The target is a DUF982 domain-containing protein from Phyllobacterium myrsinacearum.

Target sequence: MVVLMMECQYNMVTRGLGCFWASHIMRKLTFESVTVETRQIGTYRSIASVKEAAEFLSDDWPARHGPSYLAAQQICLDALNGERTVGEARKAFIAAAKTVDIFVQDRR

Starting antibody Fv, numbered sequentially along each chain: VH: EVKLVESGEGLVKPGGSLKLSCAASGFLFHAFAMSWVRQTPEKRLDWVAYINPSGSQIYYADTVKGRFTISRDNARNTLYLQMSSLKSEDTAMYYCTRLSILTHPNLIRVWGTGTTVTVSS VL: DIVMTQSQKFMSTSVGDRVSVTCKASQNINNELAWYQQKSGQSPKVVIYSASTRSSGVPDRFTGSGSGTDFTLTISNVQSEDLAEYFCHQNNSFPYTFGGGTKLEIK

The two are predicted to dock like this:
Amino acid sequence: MVVLMMECQYNMVTRGLGCFWASHIMRKLTFESVTVETRQIGTYRSIASVKEAAEFLSDDWPARHGPSYLAAQQICLDALNGERTVGEARKAFIAAAKTVDIFVQDRR
Amino acid sequence: EVKLVESGEGLVKPGGSLKLSCAASGFLFHAFAMSWVRQTPEKRLDWVAYINPSGSQIYYADTVKGRFTISRDNARNTLYLQMSSLKSEDTAMYYCTRLSILTHPNLIRVWGTGTTVTVSS
Amino acid sequence: DIVMTQSQKFMSTSVGDRVSVTCKASQNINNELAWYQQKSGQSPKVVIYSASTRSSGVPDRFTGSGSGTDFTLTISNVQSEDLAEYFCHQNNSFPYTFGGGTKLEIK
């Protein structure tokens, strides 16, 4: 509460623009890692938090942006705002990754 | 596939007005800060204006402040730039841009294809 | 305003060479510097951000270095597809300003 407001003001001073409420509330929201392919064929990335999933969807997603992608983006952002669970976000991210064949299955 | 498609190109006389639009698709538009950047005929890149996701924080370059207005319609996934009191130095290719989120919120990640504004007498 | 200076307007090189593009900030911007590549007839795209982090899909022959005021984009083993104009951009302090650009030409 007070800590979140202080971090928000600190970011405004150092960045010169805007405050990211979601960035300071999130504490990353960690989950069991998910391995996905990147834009570069044969390379992989481990995603282990809702924050990382949201950033991958927004900046590094290597495929088309269909309905599952948009749903994953919404659910990840909702989880960062405390409106959905970490598990829902992880599940939505995996579902989106599967629709475009970038999800790496667990061998176990 | 993120798409940013600008429209509203035109040839206007000094002192004239023009409104640019940017249609966005392929991402959750209301969650992203947006910006306008222009490229002059000499290839110089000038940042023009910034708007945060909700539209509550807006910033302008000094060269356009008071003459240009950035706005967004989150229900229609559209970014706007209303330009008035246009000058010859406003002649440029205007790009709609999407910024990153979370860790690097002021990083430009996506550029539109651009639309041309020419101001000449 | 923070002035971003790219002192080299043009650079000519050959395939397989190493080339370095420099950028100087008029004040400390920590690591808040991005490099944009613009090929003829195309929009810019980010290749390096946070001074040294490659954007996804960018070949590892592109490296960024520097912090504070002095920054360098190095392209090793230059390829013909690297023909472009390169711009530095600071996102440390508003207004976020660009360097004047450096046009890389391949012989």
């Amino acid at each position: 509460m007070v800590v979140l407001m202080m971090e928000c003001q600190y970011n405004m001073v150092t960045r010169g623009l805007g405050c990211f409420w979601a960035s300071h509330i999130m504490r990353k929201l960690t989950f069991e890692s998910v391995t996905v392919e990147t834009r570069q064929i044969g390379t992989y990335r481990s995603i282990a938090s809702v924050k990382e999933a949201a950033e991958f969807l927004s900046d590094d997603w290597p495929a088309r942006h269909g309905p599952s992608y948009l749903a994953a983006q919404q659910i990840c952002l909702d989880a960062l705002n405390g409106e959905r669970t970490v598990g829902e976000a992880r599940k939505a991210f995996i579902a989106a990754a599967k629709t475009v064949d970038i999800f790496v299955q667990d061998r176990r | 596939e993120v798409k940013l498609v600008e429209s509203g190109e035109g040839l206007v006389k000094p002192g004239g007005s023009l409104k640019l639009s940017c249609a966005a698709s392929g991402f959750l538009f209301h969650a992203f800060a947006m910006s306008w950047v222009r490229q002059t005929p000499e290839k110089r890149l000038d940042w023009v204006a910034y708007i945060n996701p909700s539209g509550s924080q807006i910033y302008y370059a000094d060269t356009v402040k008071g003459r240009f207005t950035i706005s967004r319609d989150n229900a229609r996934n559209t970014l706007y730039l209303q330009m008035s009191s246009l000058k010859s130095e406003d002649t440029a290719m205007y790009y709609c841009t999407r910024l990153s989120i979370l860790t690097h919120p002021n990083l430009i990640r996506v550029w539109g294809t651009g639309t041309t504004v020419t101001v000449s007498s | 305003d923070i002035v971003m200076t790219q002192s080299q307007k043009f650079m000519s090189t050959s395939v397989g060479d190493r080339v370095s593009v420099t950028c100087k900030a008029s004040q400390n911007i920590n690591n808040e510097l991005a490099w944009y590549q613009q090929k003829s007839g195309q929009s810019p795209k980010v290749v390096i951000y946070s001074a040294s982090t490659r954007s996804s899909g960018v070949p590892d022959r592109f490296t960024g270095s520097g912090s504070g005021t002095d920054f360098t984009l190095t392209i090793s083993n230059v390829q013909s597809e690297d023909l472009a104009e390169y711009f530095c951009h600071q996102n440390n302090s508003f207004p976020y300003t660009f360097g004047g650009g450096t046009k890389l030409e391949i012989k």

Every structure here, and every gain, loss or lack of change in binding, is a computed estimate rather than a measurement.

Q: Heavy-chain L102, in CDR-H3, packs against target K51, E55 and L80, while light-chain F94 has no steady contact. What does heavy-chain L102->I + light-chain F94->Y do?

A: It is predicted to impair binding, so the starting design remains the parent sequence. I102 keeps K51 and E55 but loses L80, and Y94 only grazes target R15 and G16. Isoleucine branches nearer the backbone and may lack leucine's reach.

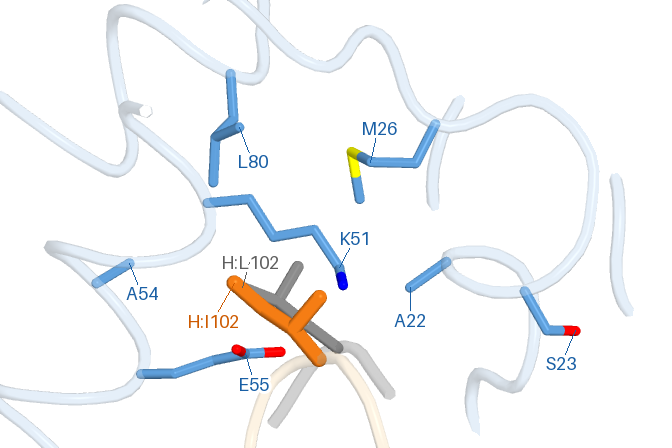
Heavy-chain L102->I near target K51, E55 and L80, with the old side chain gray, the new one orange and the target blue. Throughout, dashed lines are the polar contacts of just the one model drawn; the text goes by what most predictions agree on, which may be fewer bonds.

Q: In CDR-H3, R98 hydrogen-bonds to the backbone of target S58 and forms a salt bridge with D59, to which S100 also bonds. What about heavy-chain R98->Y + S100->N?

A: Predicted binding is severely impaired, and no reliable complex emerges. Removing a positive charge beside the aspartate is a plausible cause, though N100 may contribute.

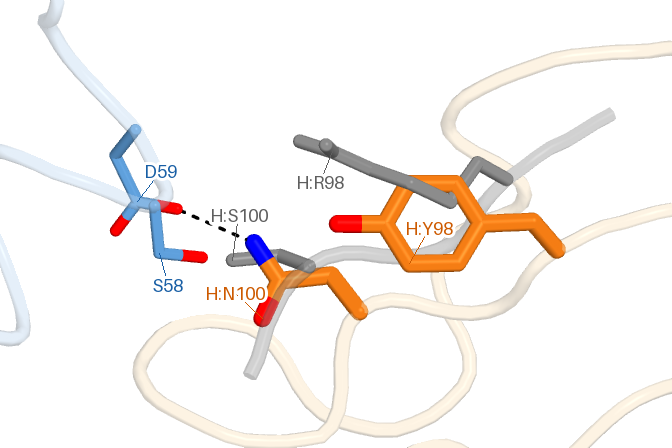
Heavy-chain R98->Y + S100->N beside target S58 and D59.

Q: Return to heavy-chain L102, against target K51, E55 and L80, and the noncontacting light-chain F94. How does L102->H + F94->I fare?

A: This variant is predicted to impair binding sharply, leaving its placement uncertain. A polar ring may sit poorly where leucine meets target L80.

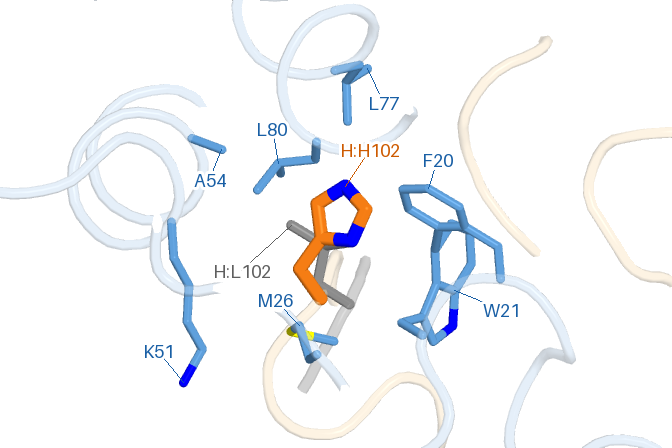
Heavy-chain L102->H near target K51, A54 and L80.

Q: Neither P105 nor I108 in CDR-H3 steadily touches the target. Does heavy-chain P105->E + I108->F matter?

A: The model predicts greatly impaired binding and finds no dependable arrangement. Contacts do not explain this, but these residues may shape the loop.

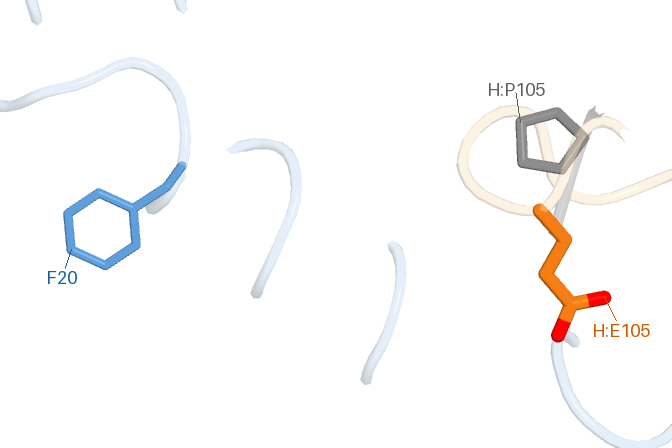
Heavy-chain P105->E with target F20.

Q: F32, in CDR-H1, rests on target S58 and Q73, and L102 on K51, E55 and L80. What follows from heavy-chain F32->W + L102->H?

A: Binding is predicted to be badly impaired, with no trustworthy docking. Both variants containing H102 fare poorly, which casts suspicion on it, although the larger tryptophan could also crowd the interface.

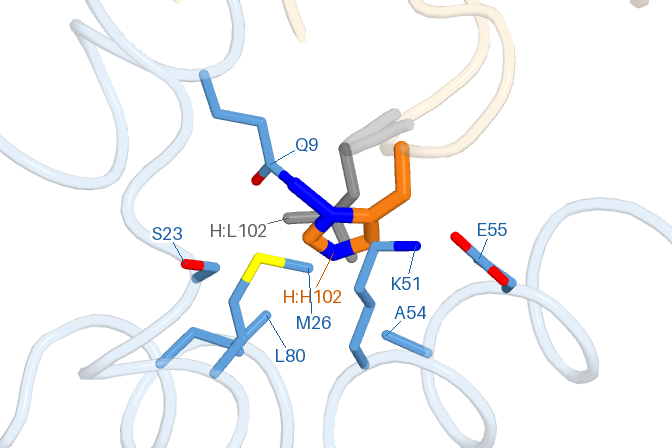
Heavy-chain L102->H among target K51, E55 and L80.

Q: S100 hydrogen-bonds to target D59. R109, also in CDR-H3, packs on D59, bonds to its backbone and forms salt bridges with D59 and D60. What does heavy-chain S100->G + R109->K bring?

A: It is predicted to improve binding and becomes the parent sequence. G100 brushes target M6, and K109 retains only packing on D59. The antibody shifts, bringing heavy-chain Y59 and light-chain F94 onto target Y10. Glycine may permit a fit that outweighs the lost polar contacts.

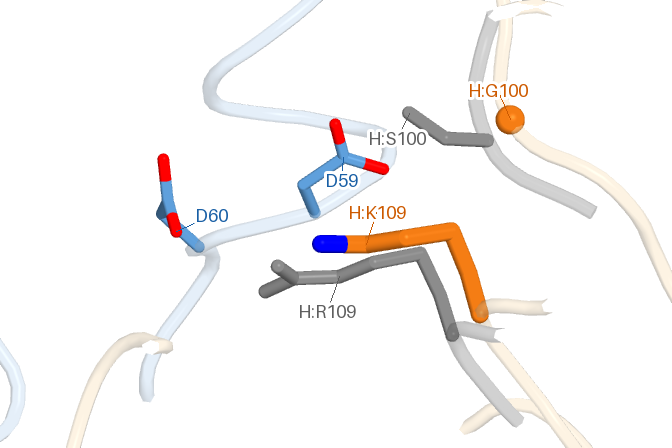
Heavy-chain S100->G + R109->K near target D59 and D60.

Q: H30, in CDR-H1, grazes target Q74, while S54, in CDR-H2, bonds to target E7 through backbone and side chain. What happens with heavy-chain H30->M + S54->G?

A: Predicted binding improves, and both substitutions enter the parent sequence. M30 packs on target V3, and G54 keeps the backbone bond to E7. As the antibody moves, heavy-chain A33 packs and bonds with target Y10, and N52 meets E7. Heavy-chain Y50, Y59 and T103 lose their contacts with target L17, Y10 and K51, respectively. Nonpolar methionine and compact glycine may help the loops settle against this helix.

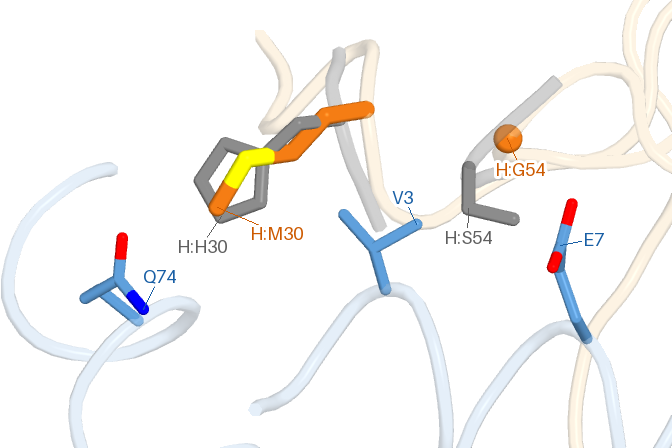
Heavy-chain H30->M + S54->G with target V3, E7 and Q74.

Q: The backbones of G100 and L102 now bond to target Y10 and Q9, respectively, and L102 still packs on K51, E55 and L80. What about heavy-chain G100->F + L102->V?

A: The pair is predicted to impair binding heavily and yields no credible complex. Phenylalanine may not fit glycine's space, and valine may fall short of target L80.

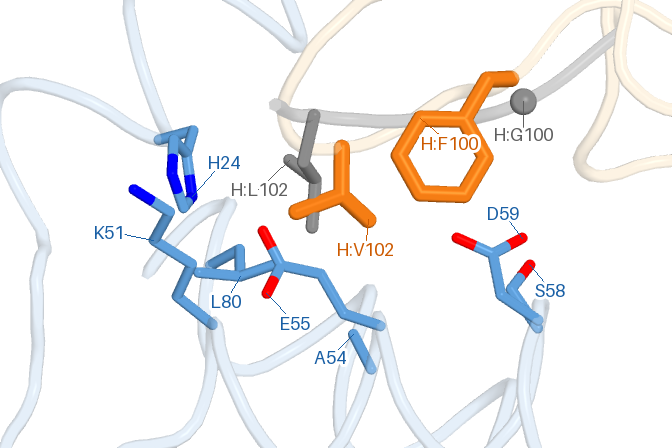
Heavy-chain G100->F + L102->V near target E55, S58 and L80.

Q: P53, in CDR-H2, nestles against target M6, E7 and Y10, while R98 bonds to S58 and pairs with D59. How does heavy-chain P53->Q + R98->N do?

A: A large impairment of binding is predicted. The antibody shifts, Q53 lies on target F20, and N98 has no lasting contact. Heavy-chain K109 picks up S58 and D59, but M30 leaves V3 and A33 loses its bond to Y10. Proline's compact ring and arginine's long, charged side chain may both be hard to replace.

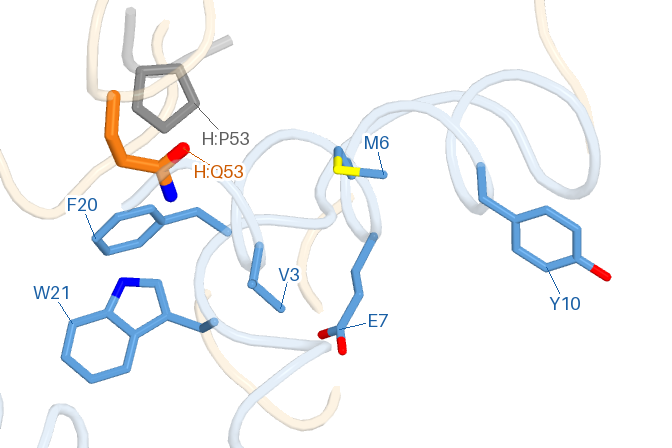
Heavy-chain P53->Q with target M6, E7, Y10 and F20.

Q: In CDR-H3, N106 packs on target V13 and K109 on D59. What does heavy-chain N106->M + K109->R do?

A: The substitutions are predicted to improve binding and join the parent sequence. M106 covers target V13 and T14, and the restored arginine regains its salt bridge with D59. Broader nonpolar packing and charge pairing probably both help, though their shares cannot be separated.

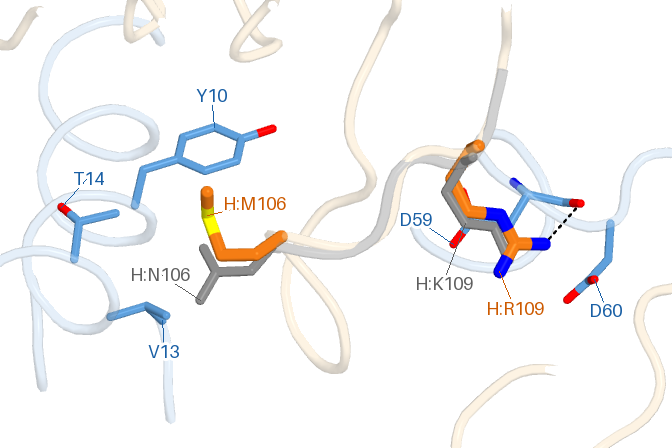
Heavy-chain N106->M + K109->R beside target V13, T14 and D59.

Q: P53 sits on target M6, E7 and Y10, and Q57, also in CDR-H2, on R15. What comes of heavy-chain P53->H + Q57->L?

A: Modelled binding is strongly impaired. H53 finds no steady partner, L57 skims target C19, and the displaced antibody loses the hold of M30 on target V3 and A33 on Y10. The similar losses with Q53 suggest that proline helps seat this region.

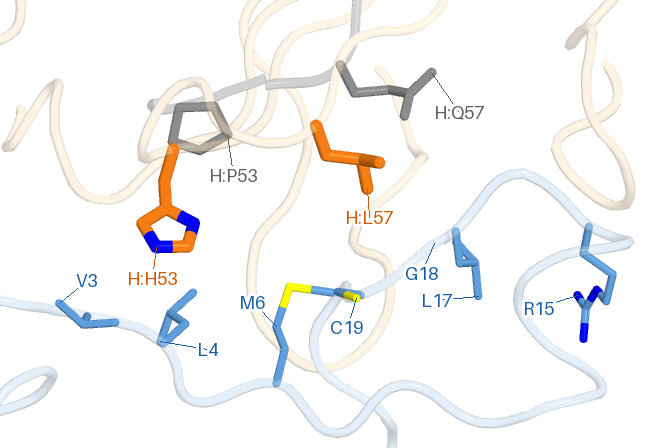
Heavy-chain P53->H + Q57->L near target M6, R15 and C19.

Q: F27, in CDR-H1, lightly touches target L70 and Q73. T103, in CDR-H3, bonds to target E55 through backbone and hydroxyl. What about heavy-chain F27->Y + T103->I?

A: This is predicted to impair binding markedly, with no convincing placement. Isoleucine cannot donate a side-chain hydrogen bond to glutamate, which may explain part of the loss.

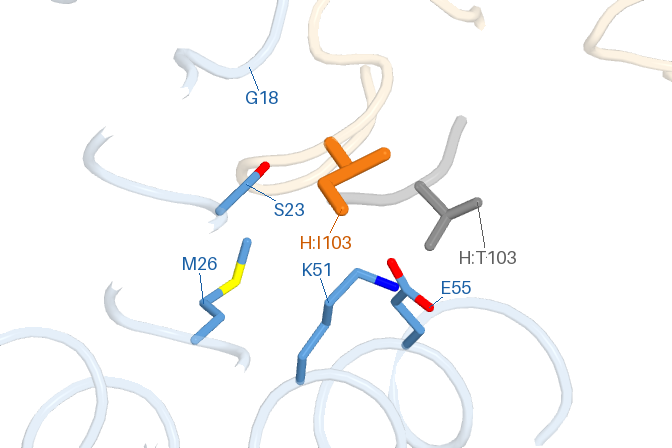
Heavy-chain T103->I near target K51 and E55.

Q: S56, in CDR-H2, bonds to target E7 through backbone and hydroxyl, as T103 does to E55. How does heavy-chain S56->H + T103->H fare?

A: Here too the prediction is severely impaired binding and an unresolved complex. Histidine can form hydrogen bonds, but its ring may be too bulky to mimic these small hydroxyl residues.

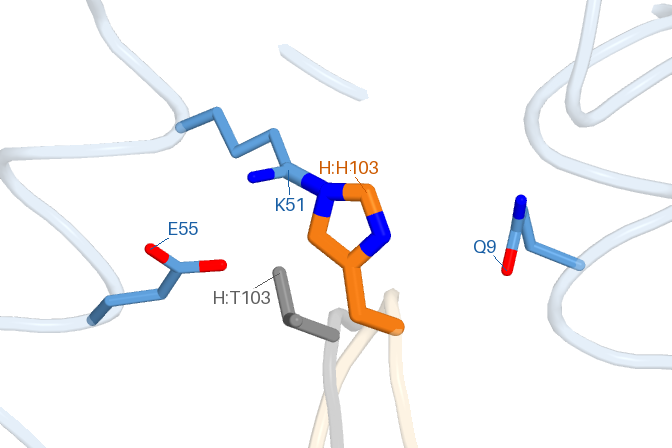
Heavy-chain T103->H with target Q9, K51 and E55.

Q: Around CDR-H2, Y50 grazes target Y10 and T14, and Y59 packs on T14. What does heavy-chain Y50->L + Y59->W bring?

A: It is predicted to impair binding greatly. L50 has no steady contact, and W59 only brushes target Y10. Despite gains elsewhere, heavy-chain M30, N52 and G55 lose their contacts with target V3, N11 and E7, respectively. The tyrosines may help position their neighbors.

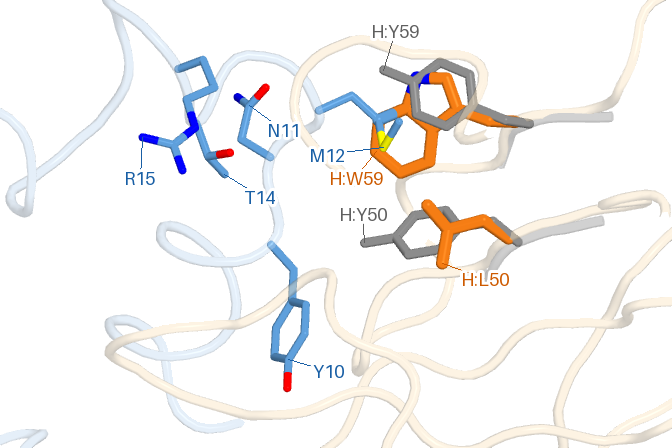
Heavy-chain Y50->L + Y59->W near target Y10, N11 and T14.

Q: The backbone of heavy-chain G54 bonds to target E7, and light-chain S56, in CDR-L2, rests on target D60. What follows from heavy-chain G54->E + light-chain S56->Q?

A: Predicted binding is impaired. E54 barely reaches target M5, Q56 moves onto R39, and the shift breaks heavy-chain contacts with V3, Y10 and Q73. A glutamate placed near target E7 may be repelled.

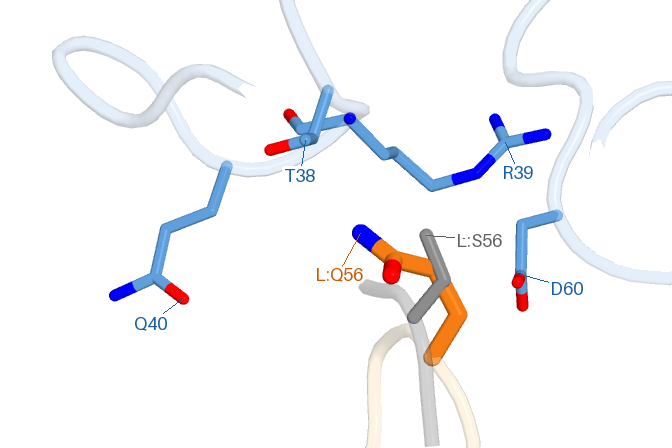
Light-chain S56->Q with target R39, Q40 and D60.

Q: G26, in CDR-H1, makes a backbone bond to target H65, and heavy-chain S56 bonds to target E7. What about heavy-chain G26->T + S56->K?

A: The variant is predicted to impair binding steeply. T26 keeps its bond and adds packing on H65, but K56 loses E7, as does neighboring G55. Even with a complementary charge, lysine is probably too long for this turn.

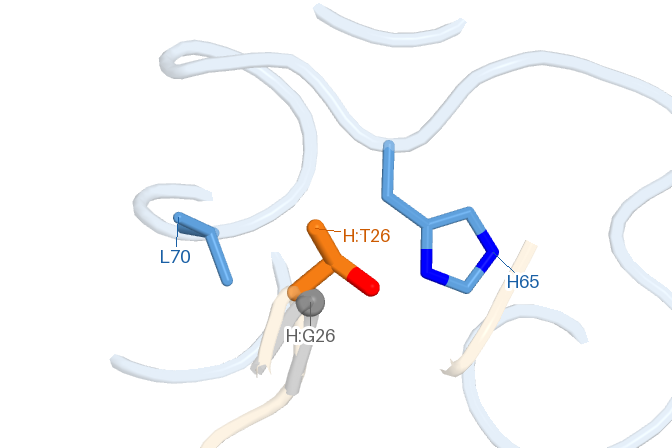
Heavy-chain G26->T beside target H65 and L70.

Q: G55, in CDR-H2, and G100 make backbone bonds to target E7 and Y10, respectively. What does heavy-chain G55->A + G100->N do?

A: Binding is predicted to be drastically impaired, with no reliable structure. Either site may need glycine's small size or backbone freedom.

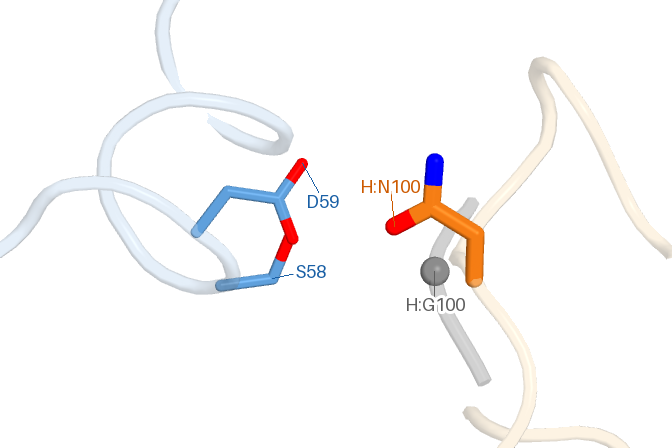
Heavy-chain G100->N near target S58 and D59.

The best design carries heavy-chain H30->M + S54->G + S100->G + N106->M, with R109 restored and the light chain unchanged. It is predicted to bind far better than the start, through a confidently modelled interface.

Final sequence: VH: EVKLVESGEGLVKPGGSLKLSCAASGFLFMAFAMSWVRQTPEKRLDWVAYINPGGSQIYYADTVKGRFTISRDNARNTLYLQMSSLKSEDTAMYYCTRLGILTHPMLIRVWGTGTTVTVSS VL: DIVMTQSQKFMSTSVGDRVSVTCKASQNINNELAWYQQKSGQSPKVVIYSASTRSSGVPDRFTGSGSGTDFTLTISNVQSEDLAEYFCHQNNSFPYTFGGGTKLEIK

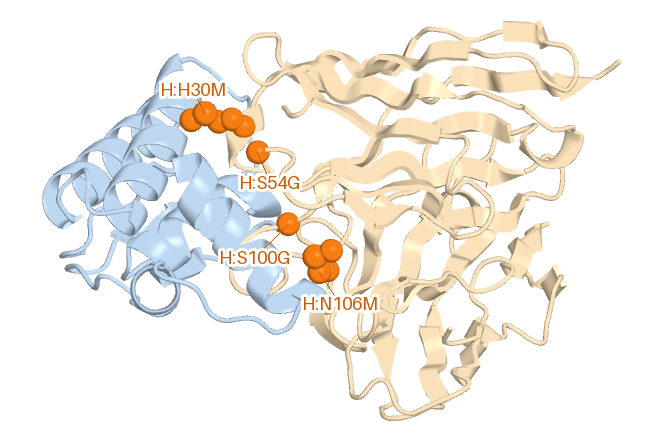
The final complex, with the target pale blue, the antibody pale orange and side chains that differ from the start as orange spheres.

The predictions favor a binder whose heavy chain grips the target helix from V3 to T14 together with the stretch from K51 to D59. On the first, they favor nonpolar packing from heavy-chain M30, A33, P53 and M106, small residues at 54 to 56 that offer hydrogen bonds to target E7, and glycine at 100 beside target Y10. On the second, they favor heavy-chain L102 reaching across to target L80, the T103 hydroxyl on E55, and arginines at 98 and 109 facing D59. Heavy-chain F32, Y50 and Y59 look worth keeping.

They disfavor bulk at the heavy-chain glycines or S56, acid near target E7, and replacement of heavy-chain P53, R98, L102 or T103. Even residues without steady contacts may be shaping the loops. Because the substitutions come in pairs, each single-position preference remains an inference.